Substitutions in a helical minibinder modelled against a bacterial protein

The starting design was a 77-residue helical minibinder directed at a bacterial pyridoxamine 5'-phosphate oxidase N-terminal domain-containing protein.

Target: MMNEQVKKILENNLWEAATVCSKGFPNVVPVGFKAVLDDGRLAIGDVFLKQTLENIEANHRIAISAFDPKTTEGYQIKGRADYVTDGPVVEKFKALAEELFHGACTTKGAVIITPEKIVVTTPGPDNKKILPLE

Starting design: SRLKEAFRKILADLNDDIMMLYILFQALRYLIEKLGPDESVKKDIEKRLDSTSSALVKQAAKYLLQVWEAVKEEASN

Co-folded model of the target and the binder:
């Protein structure tokens, strides 16, 4: 289950998703088609993913950064990414894609992110603290 | 066409919510590239640019016109 403050920031702000290729070159892209799952995992809906997906398929590593620019509250979530093409998360993204895009494009699958480390990036007194995974 | 109708609906849905704007902007860019240098698509973008008071939506519409012009340029080569 995701900490409520972390969940609030993740749900209300764009994510920057960082991955690396097999040669170690980083890729960082904004992500808006995403969700915090009830079990504390994160999900990204795949409509337009290319390099991010190639990197995840190769090594399963991802970092997510999100922050509120009005307050500076922010978090980095590091974890394992797995790509799935069916199941209830994919179906939820497909329904949302139908609503948003009116049949013009759809979700091909979802990146499921299992958090392994959550770091406070807010520059206040808790900066760089590692939050418990609960 | 169904794609043109979807384009108009998505274009109308652009708003000041940065998360929603980003998702919809990606879809609109994709559709301009799919539809090619269609003059009615350009006119729809211009209408949206002229009808909105939102600085974010205006900026997105201006970028979409630049995408449309780039698509037109590629089609002539």
């Amino acid at each position: 289950m995701m900490n409520e403050q972390v969940k609030k920031i993740l749900e209300n702000n764009l994510w920057e998703a960082a991955t690396v290729c097999s040669k170690g070159f980083p890729n960082v892209v904004p992500v808006g088609f995403k969700a915090v799952l009830d079990d504390g995992r994160l999900a990204i809906g795949d409509v337009f993913l290319k390099q991010t997906l190639e990197n995840i398929e190769a090594n399963h590593r991802i970092a997510i950064s999100a922050f509120d620019p009005k307050t500076t509250e922010g978090y980095q979530i590091k974890g394992r990414a797995d790509y799935v093409t069916d199941g209830p998360v994919v179906e939820k993204f497909k329904a949302l894609a139908e609503e948003l895009f009116h049949g013009a494009c759809t979700t091909k699958g979802a990146v499921i992110i299992t958090p392994e480390k959550i770091v406070v990036t807010t520059p206040g007194p808790d900066n760089k603290k590692i939050l418990p995974l609960e | 066409s169904r794609l043109k109708e979807a384009f108009r609906k998505i274009l109308a849905d652009l708003n000041d919510d940065i998360m929603m704007l980003y998702i919809l902007f990606q879809a609109l860019r994709y559709l301009i590239e799919k539809l090619g240098p269609d003059e009615s698509v350009k006119k729809d973008i211009e209408k949206r640019l002229d009808s909105t008071s939102s600085a974010l939506v205006k900026q997105a519409a201006k970028y979409l016109l630049q995408v449309w012009e780039a698509v037109k340029e590629e089609a002539s080569n």

The binder's second helix lay across the target, reaching from residues 11–14 past Pro30, Gly32 and Phe33 to Phe48, Leu100, Phe101 and Ala104. Its first helix met the target's Phe101, His102 and Ala104. All structures and outcomes here were computed by structure prediction, and no binding was measured. Each trial was compared with the template, the best design up to that point. Substituted residues always belong to the binder, and their contact partners to the target.

Trial 1 combined K9E and L24F. Lys9 had rested on the target's His102, and Leu24 had grazed Leu100 and Phe101. The variant was a poorer predicted binder. Glu9 gained a hydrogen bond to His102, while Phe24 contacted Leu100 alone, so the added bond evidently did not suffice.

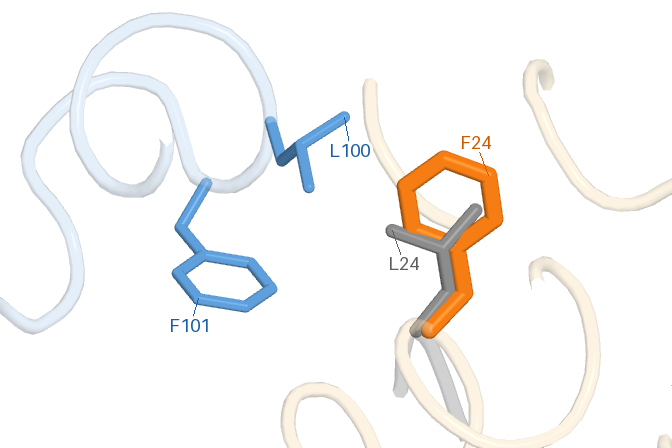
L24F beside the target's Leu100 and Phe101, with the old side chain gray, the new one orange and target residues blue. Dashes in these pictures mark polar contacts in a single prediction; only those that persist from model to model count as bonds in the text.

Trial 2 made K9Q, D13I, M19F and L24Y. Lys9 and, faintly, Asp13 had touched His102, Met19 had lain along Glu11 to Leu14, and Leu24 had skimmed Leu100 and Phe101. The set was predicted to be strongly deleterious. No reliable complex emerged, leaving the cause unresolved.

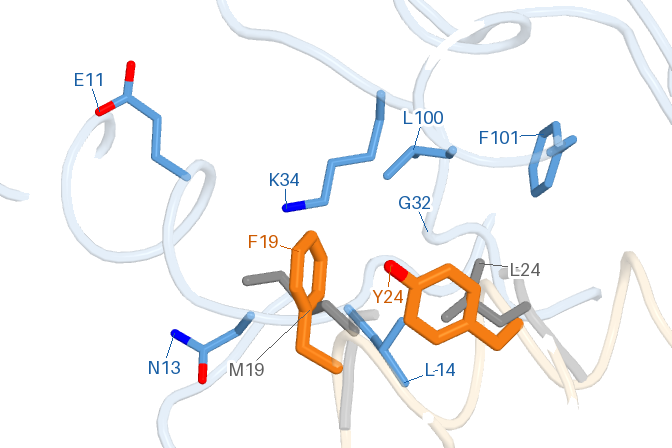
M19F and L24Y with target residues including Asn13, Leu14, Leu100 and Phe101.

Trial 3 paired A6L, at an alanine just within reach of Phe101, His102 and Ala104, with M19L, at the methionine spanning Glu11 to Leu14. It ranked far worse. Leu6 settled against His102 and Ala104, but Leu19 lost Glu11, and the binder's Leu3 left Ala104. Extra bulk at position 6 may have displaced the first helix.

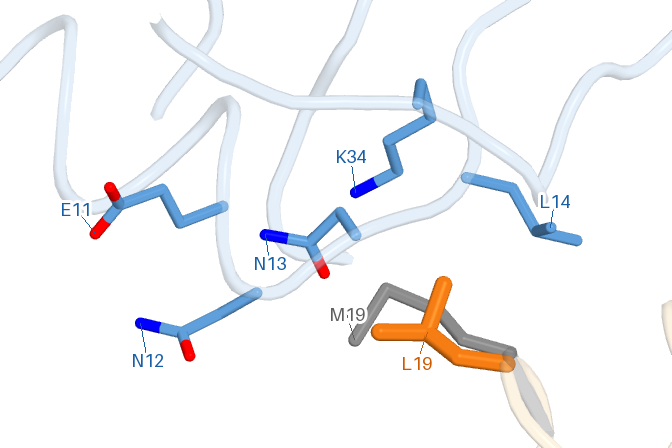
M19L with the target's Glu11 to Leu14 and Lys34.

In trial 4, I23F and Q26L replaced an isoleucine touching Gly32, Phe33 and Phe101 and a glutamine touching Phe48. The result was a much poorer predicted binder. Leu26 kept Phe48, but Phe23 lost Gly32, and the binder's Leu3 came off Ala104. An aromatic ring was perhaps too large for this central position.

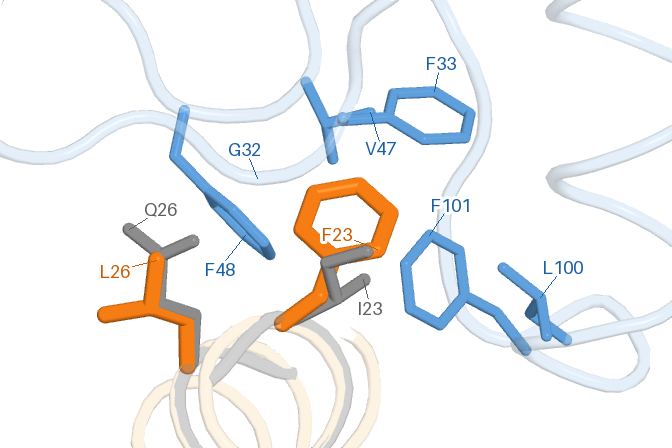
I23F and Q26L near the target's Gly32, Phe33, Phe48 and Phe101.

Trial 5 introduced K9G, I10M, I18P and M19I. Lys9 had contacted His102, Ile10 Phe101 and Met19 Glu11 to Leu14, while Ile18 had brushed Leu14. This design ranked better and became the template. Ile19 exchanged Glu11 for Gly32, Met10 kept Phe101, Gly9 and Pro18 made only marginal contact, and the binder's Ala6 closed on His102. The compact, branched Ile19 may have seated the helix better, and proline is often accommodated near a helix's start, but neither was tested alone.

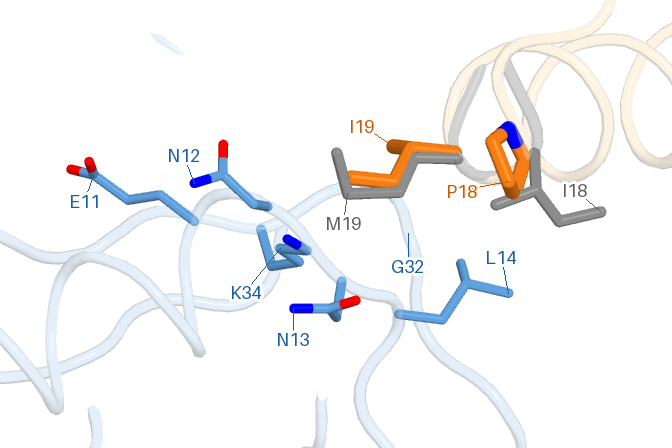
M19I and I18P with the target's Glu11 to Leu14, Gly32 and Lys34.

Trial 6 comprised L3K, G9K, M10I and S76N. Leu3 had touched Ala104, Met10 Phe101 and Gly9, lightly, His102; Ser76 had no lasting partner. The combination was predicted to be neutral, and the template stayed. Lys3 largely withdrew from Ala104 and the binder's Ala27 lost Phe48, while Lys9 and Ile10 restored their original contacts. Unless effects cancelled, the gain in trial 5 probably came from position 18 or 19.

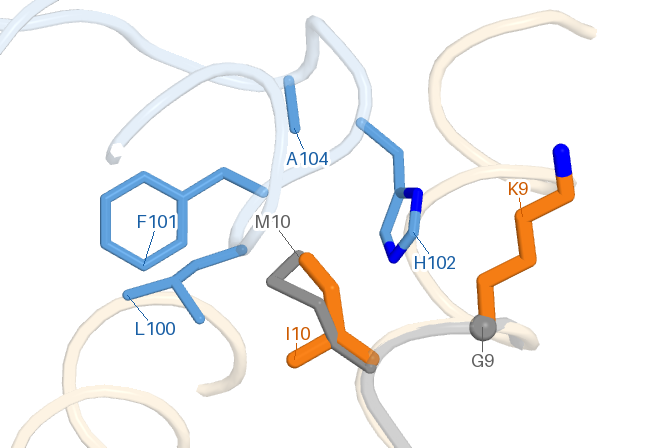
M10I and G9K with the target's Leu100, Phe101, His102 and Ala104.

Trial 7 tested A6K and A27K, at alanines facing His102 and Ala104, and Phe48 and Phe101, respectively. The pair was predicted to be very harmful, and the binder could not be placed with confidence. Long, charged side chains plausibly found no room, particularly between the two phenylalanines.

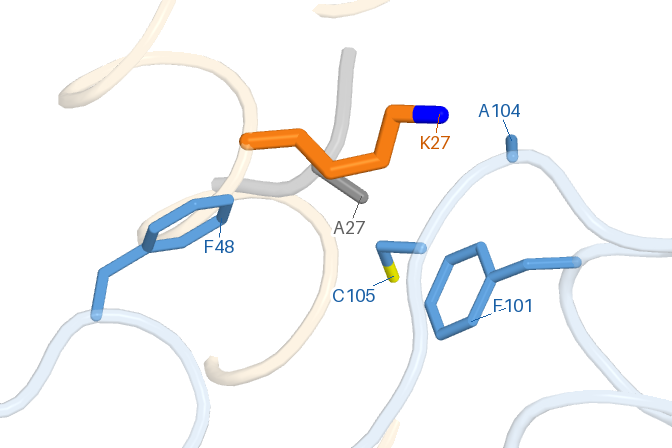
A27K with the target's Phe48, Phe101, Ala104 and Cys105.

G9S, M10L, I23W and Y30M made up trial 8. Gly9 had been near His102, Met10 on Phe101, Ile23 on Gly32, Phe33 and Phe101, and Tyr30 on Phe48 and Cys105. The variant ranked far worse and had no dependable binding geometry. Crowding by Trp23 would agree with trial 4, although any of the four could have contributed.

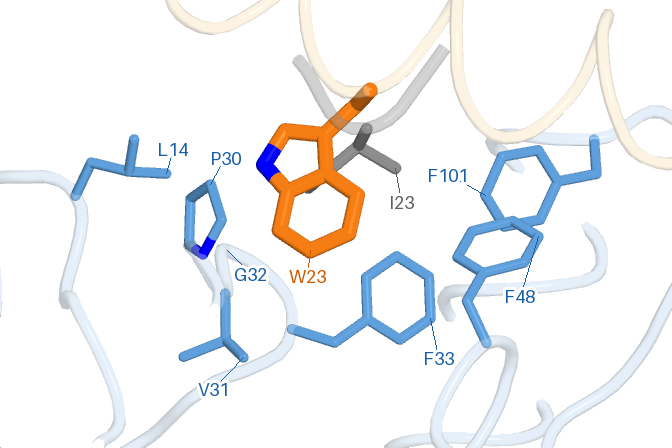
I23W among target residues including Gly32, Phe33, Phe48 and Phe101.

Trial 9 applied I19R, M20I, Q26R and Y30D. Ile19 had met Asn12 to Leu14 and Gly32, Met20 had met Leu100, and Gln26 and Tyr30 shared Phe48, with Tyr30 also reaching Cys105. This was a far poorer predicted binder. Arg19 hydrogen-bonded to the Glu11 backbone but lay close to the positively charged Lys34. Arg26 retained Phe48, whereas Ile20 and Asp30 kept only slight contacts and the binder's Leu31 lost Ala104. Charge repulsion and lost nonpolar contact were likely costs.

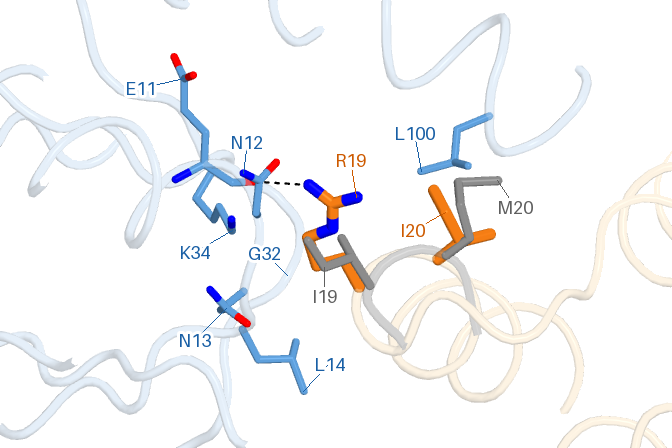
I19R and M20I near target residues including Glu11, Lys34 and Leu100.

In trial 10, A6S altered the alanine against His102 and Ala104, and I23T the isoleucine against Gly32, Phe33 and Phe101. The pair was predicted to be beneficial and was carried into the template. Ser6 kept both contacts and added a hydrogen bond to the His102 backbone. Thr23 touched only Phe101, the binder's Leu24 gained Leu100, and its Ile19 lost Leu14. The new bond, a closer fit around the smaller threonine, or both could explain the gain.

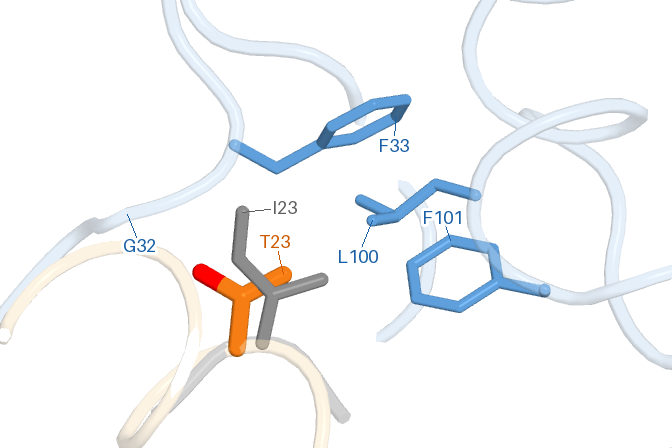
I23T with the target's Gly32, Phe33, Leu100 and Phe101.

Trial 11 joined Y22F, at the tyrosine on Leu14 and Pro30, to L24K, at the leucine on Leu100 and Phe101. It ranked much worse. Phe22 preserved both contacts, but Lys24 lost Phe101 and the binder's Tyr30 lost Cys105. A charge on this hydrophobic patch seemed the likelier cause, though the missing hydroxyl was not excluded.

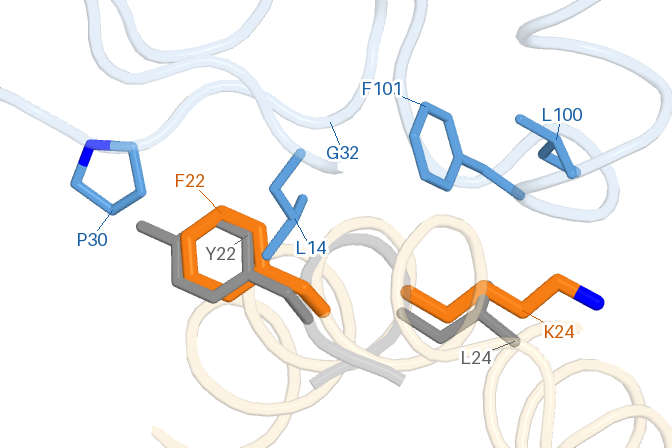
Y22F and L24K near the target's Leu14, Pro30, Leu100 and Phe101.

Trial 12 made L3A and I19L. Leu3 had touched Ala104, and Ile19 had touched Asn12, Asn13, Gly32 and Lys34. The changes were predicted to be harmful. Ala3 made no steady contact, Leu19 traded Asn13 and Lys34 for Leu14, and the binder's Ala27 lost Phe48. Since weakening the position 3 contact was tolerated in trial 6, side-chain shape at 19 may have mattered more.

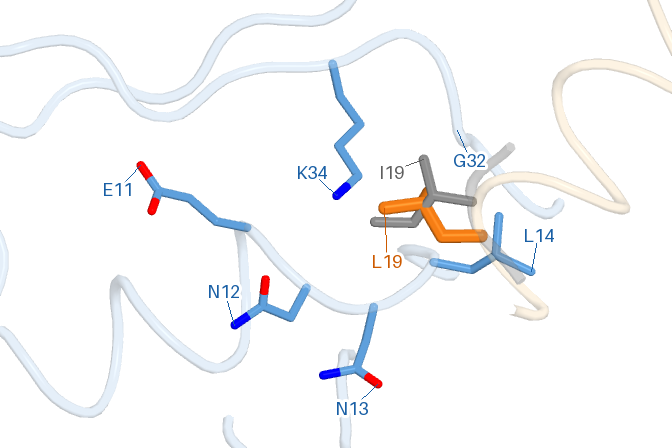
I19L with the target's Glu11 to Leu14, Gly32 and Lys34.

M20K and L24K, in trial 13, replaced two residues covering Leu100, with Leu24 also on Phe101. A much poorer predicted binder resulted. Both lysines reached Leu100, but Lys24 lost Phe101, and the binder's Leu3 and Tyr30 lost Ala104 and Cys105. As in trial 11, lysine appeared ill suited to this nonpolar surface.

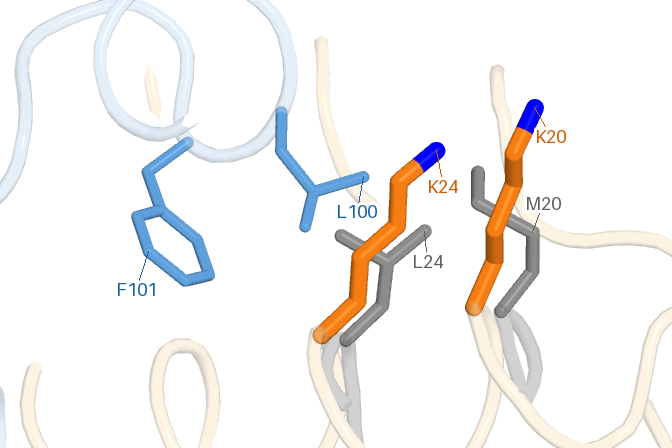
L24K and M20K with the target's Leu100 and Phe101.

Trial 14 combined D13H, L24I, A27L and Y30W. Asp13 had hydrogen-bonded to His102, Leu24 had covered Leu100 and Phe101, Ala27 Phe48 and Phe101, and Tyr30 Phe48 and Cys105. The set was predicted to be highly deleterious, with no trustworthy placement of the binder. Removing the aspartate and adding bulk beside Phe48 were both possible causes.

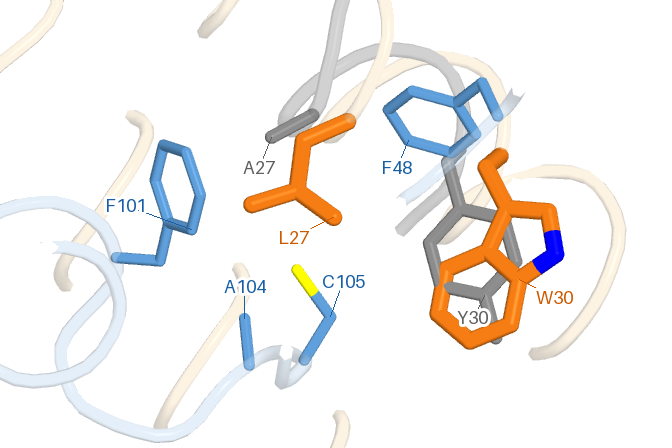
A27L and Y30W with the target's Phe48, Phe101, Ala104 and Cys105.

Trial 15 tested M10I and T23M, both at residues touching Phe101. The design ranked worse. Ile10 added His102, and Met23 left Phe101 for Gly32, Phe33 and Leu100, while the binder's Leu24 lost Leu100. Because M10I had been part of a neutral set, the longer Met23 was the more probable cause, perhaps by intruding on Leu24.

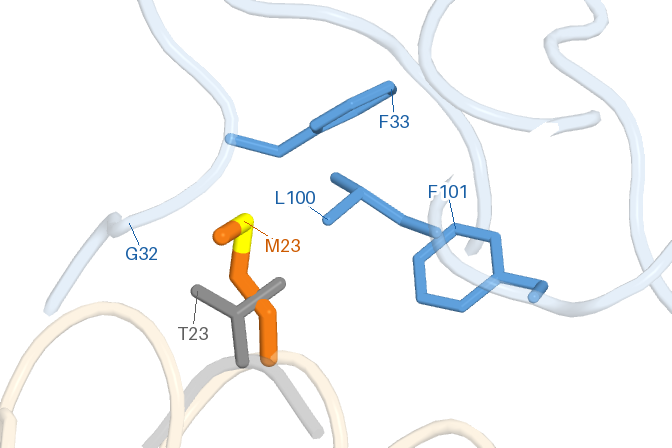
T23M with the target's Gly32, Phe33, Leu100 and Phe101.

Trial 16 introduced Y30E and L31F, where Tyr30 had contacted Phe48 and Cys105, and Leu31 Ala104. These were predicted to be severely harmful. Glu30 kept Phe48 but not Cys105, and Phe31 remained on Ala104. A carboxylate was presumably a poor replacement for a ring against Phe48, though Phe31 may have contributed.

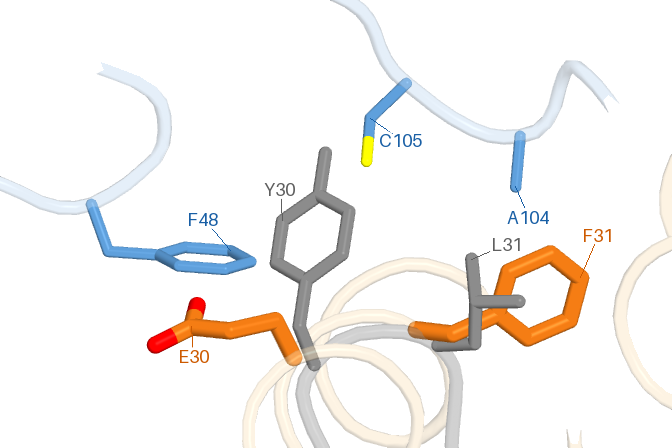
Y30E and L31F with the target's Phe48, Ala104 and Cys105.

In trial 17, A27L changed the alanine against Phe48 and Phe101, and L31V the leucine against Ala104. The variant ranked far worse. Leu27 additionally reached Cys105, but Val31 scarcely met Ala104, and the binder's Leu24 and Tyr30 lost Leu100 and Cys105. The larger residue at 27 may have wedged its neighbours away from the target.

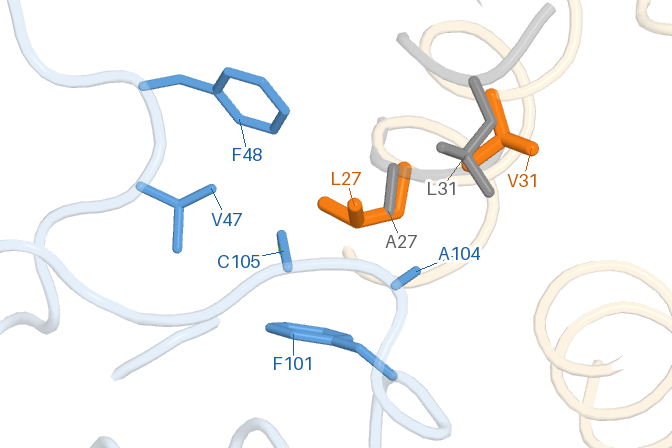
A27L and L31V near the target's Phe48, Phe101, Ala104 and Cys105.

The best design was that of trial 10, carrying A6S, K9G, I10M, I18P, M19I and I23T. It was a better predicted binder than the start, with a confidently modelled interface.

Final design: SRLKESFRGMLADLNDDPIMLYTLFQALRYLIEKLGPDESVKKDIEKRLDSTSSALVKQAAKYLLQVWEAVKEEASN

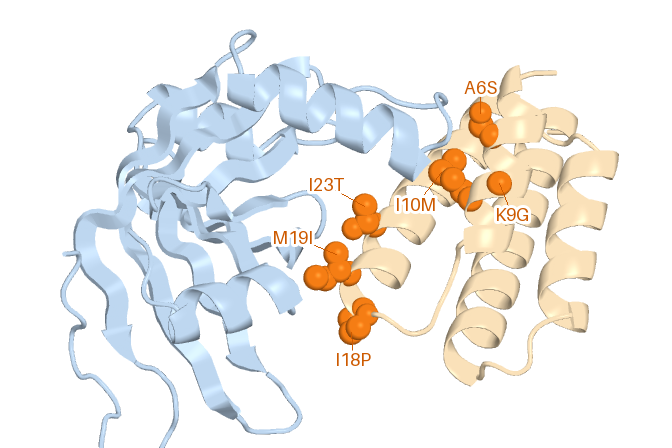
The final complex, with the target pale blue, the binder pale orange and side chains differing from the start as orange spheres.

With the caveat that no substitution was tested alone, the predictions favored a mostly nonpolar second helix with small residues at its centre: threonine at 23 against the target's Phe101, and alanine at 27 against Phe48 and Phe101. Around these they favored Met20 and Leu24 over the target's Leu100, Tyr22 on Leu14 and Pro30, Gln26 and Tyr30 on Phe48, Leu31 on Ala104, and isoleucine at 19 beside Asn12, Asn13 and Gly32. On the first helix, the preferred design had the polar Ser6 and Asp13 hydrogen-bonded to the target's His102 and a hydrophobic residue at 10 on Phe101, while positions 3 and 9 appeared more permissive. The predictions disfavored designs with bulk at 6, 23 or 27, charge at 20, 24, 27 or 30, or a positive residue at 19 near the target's Lys34.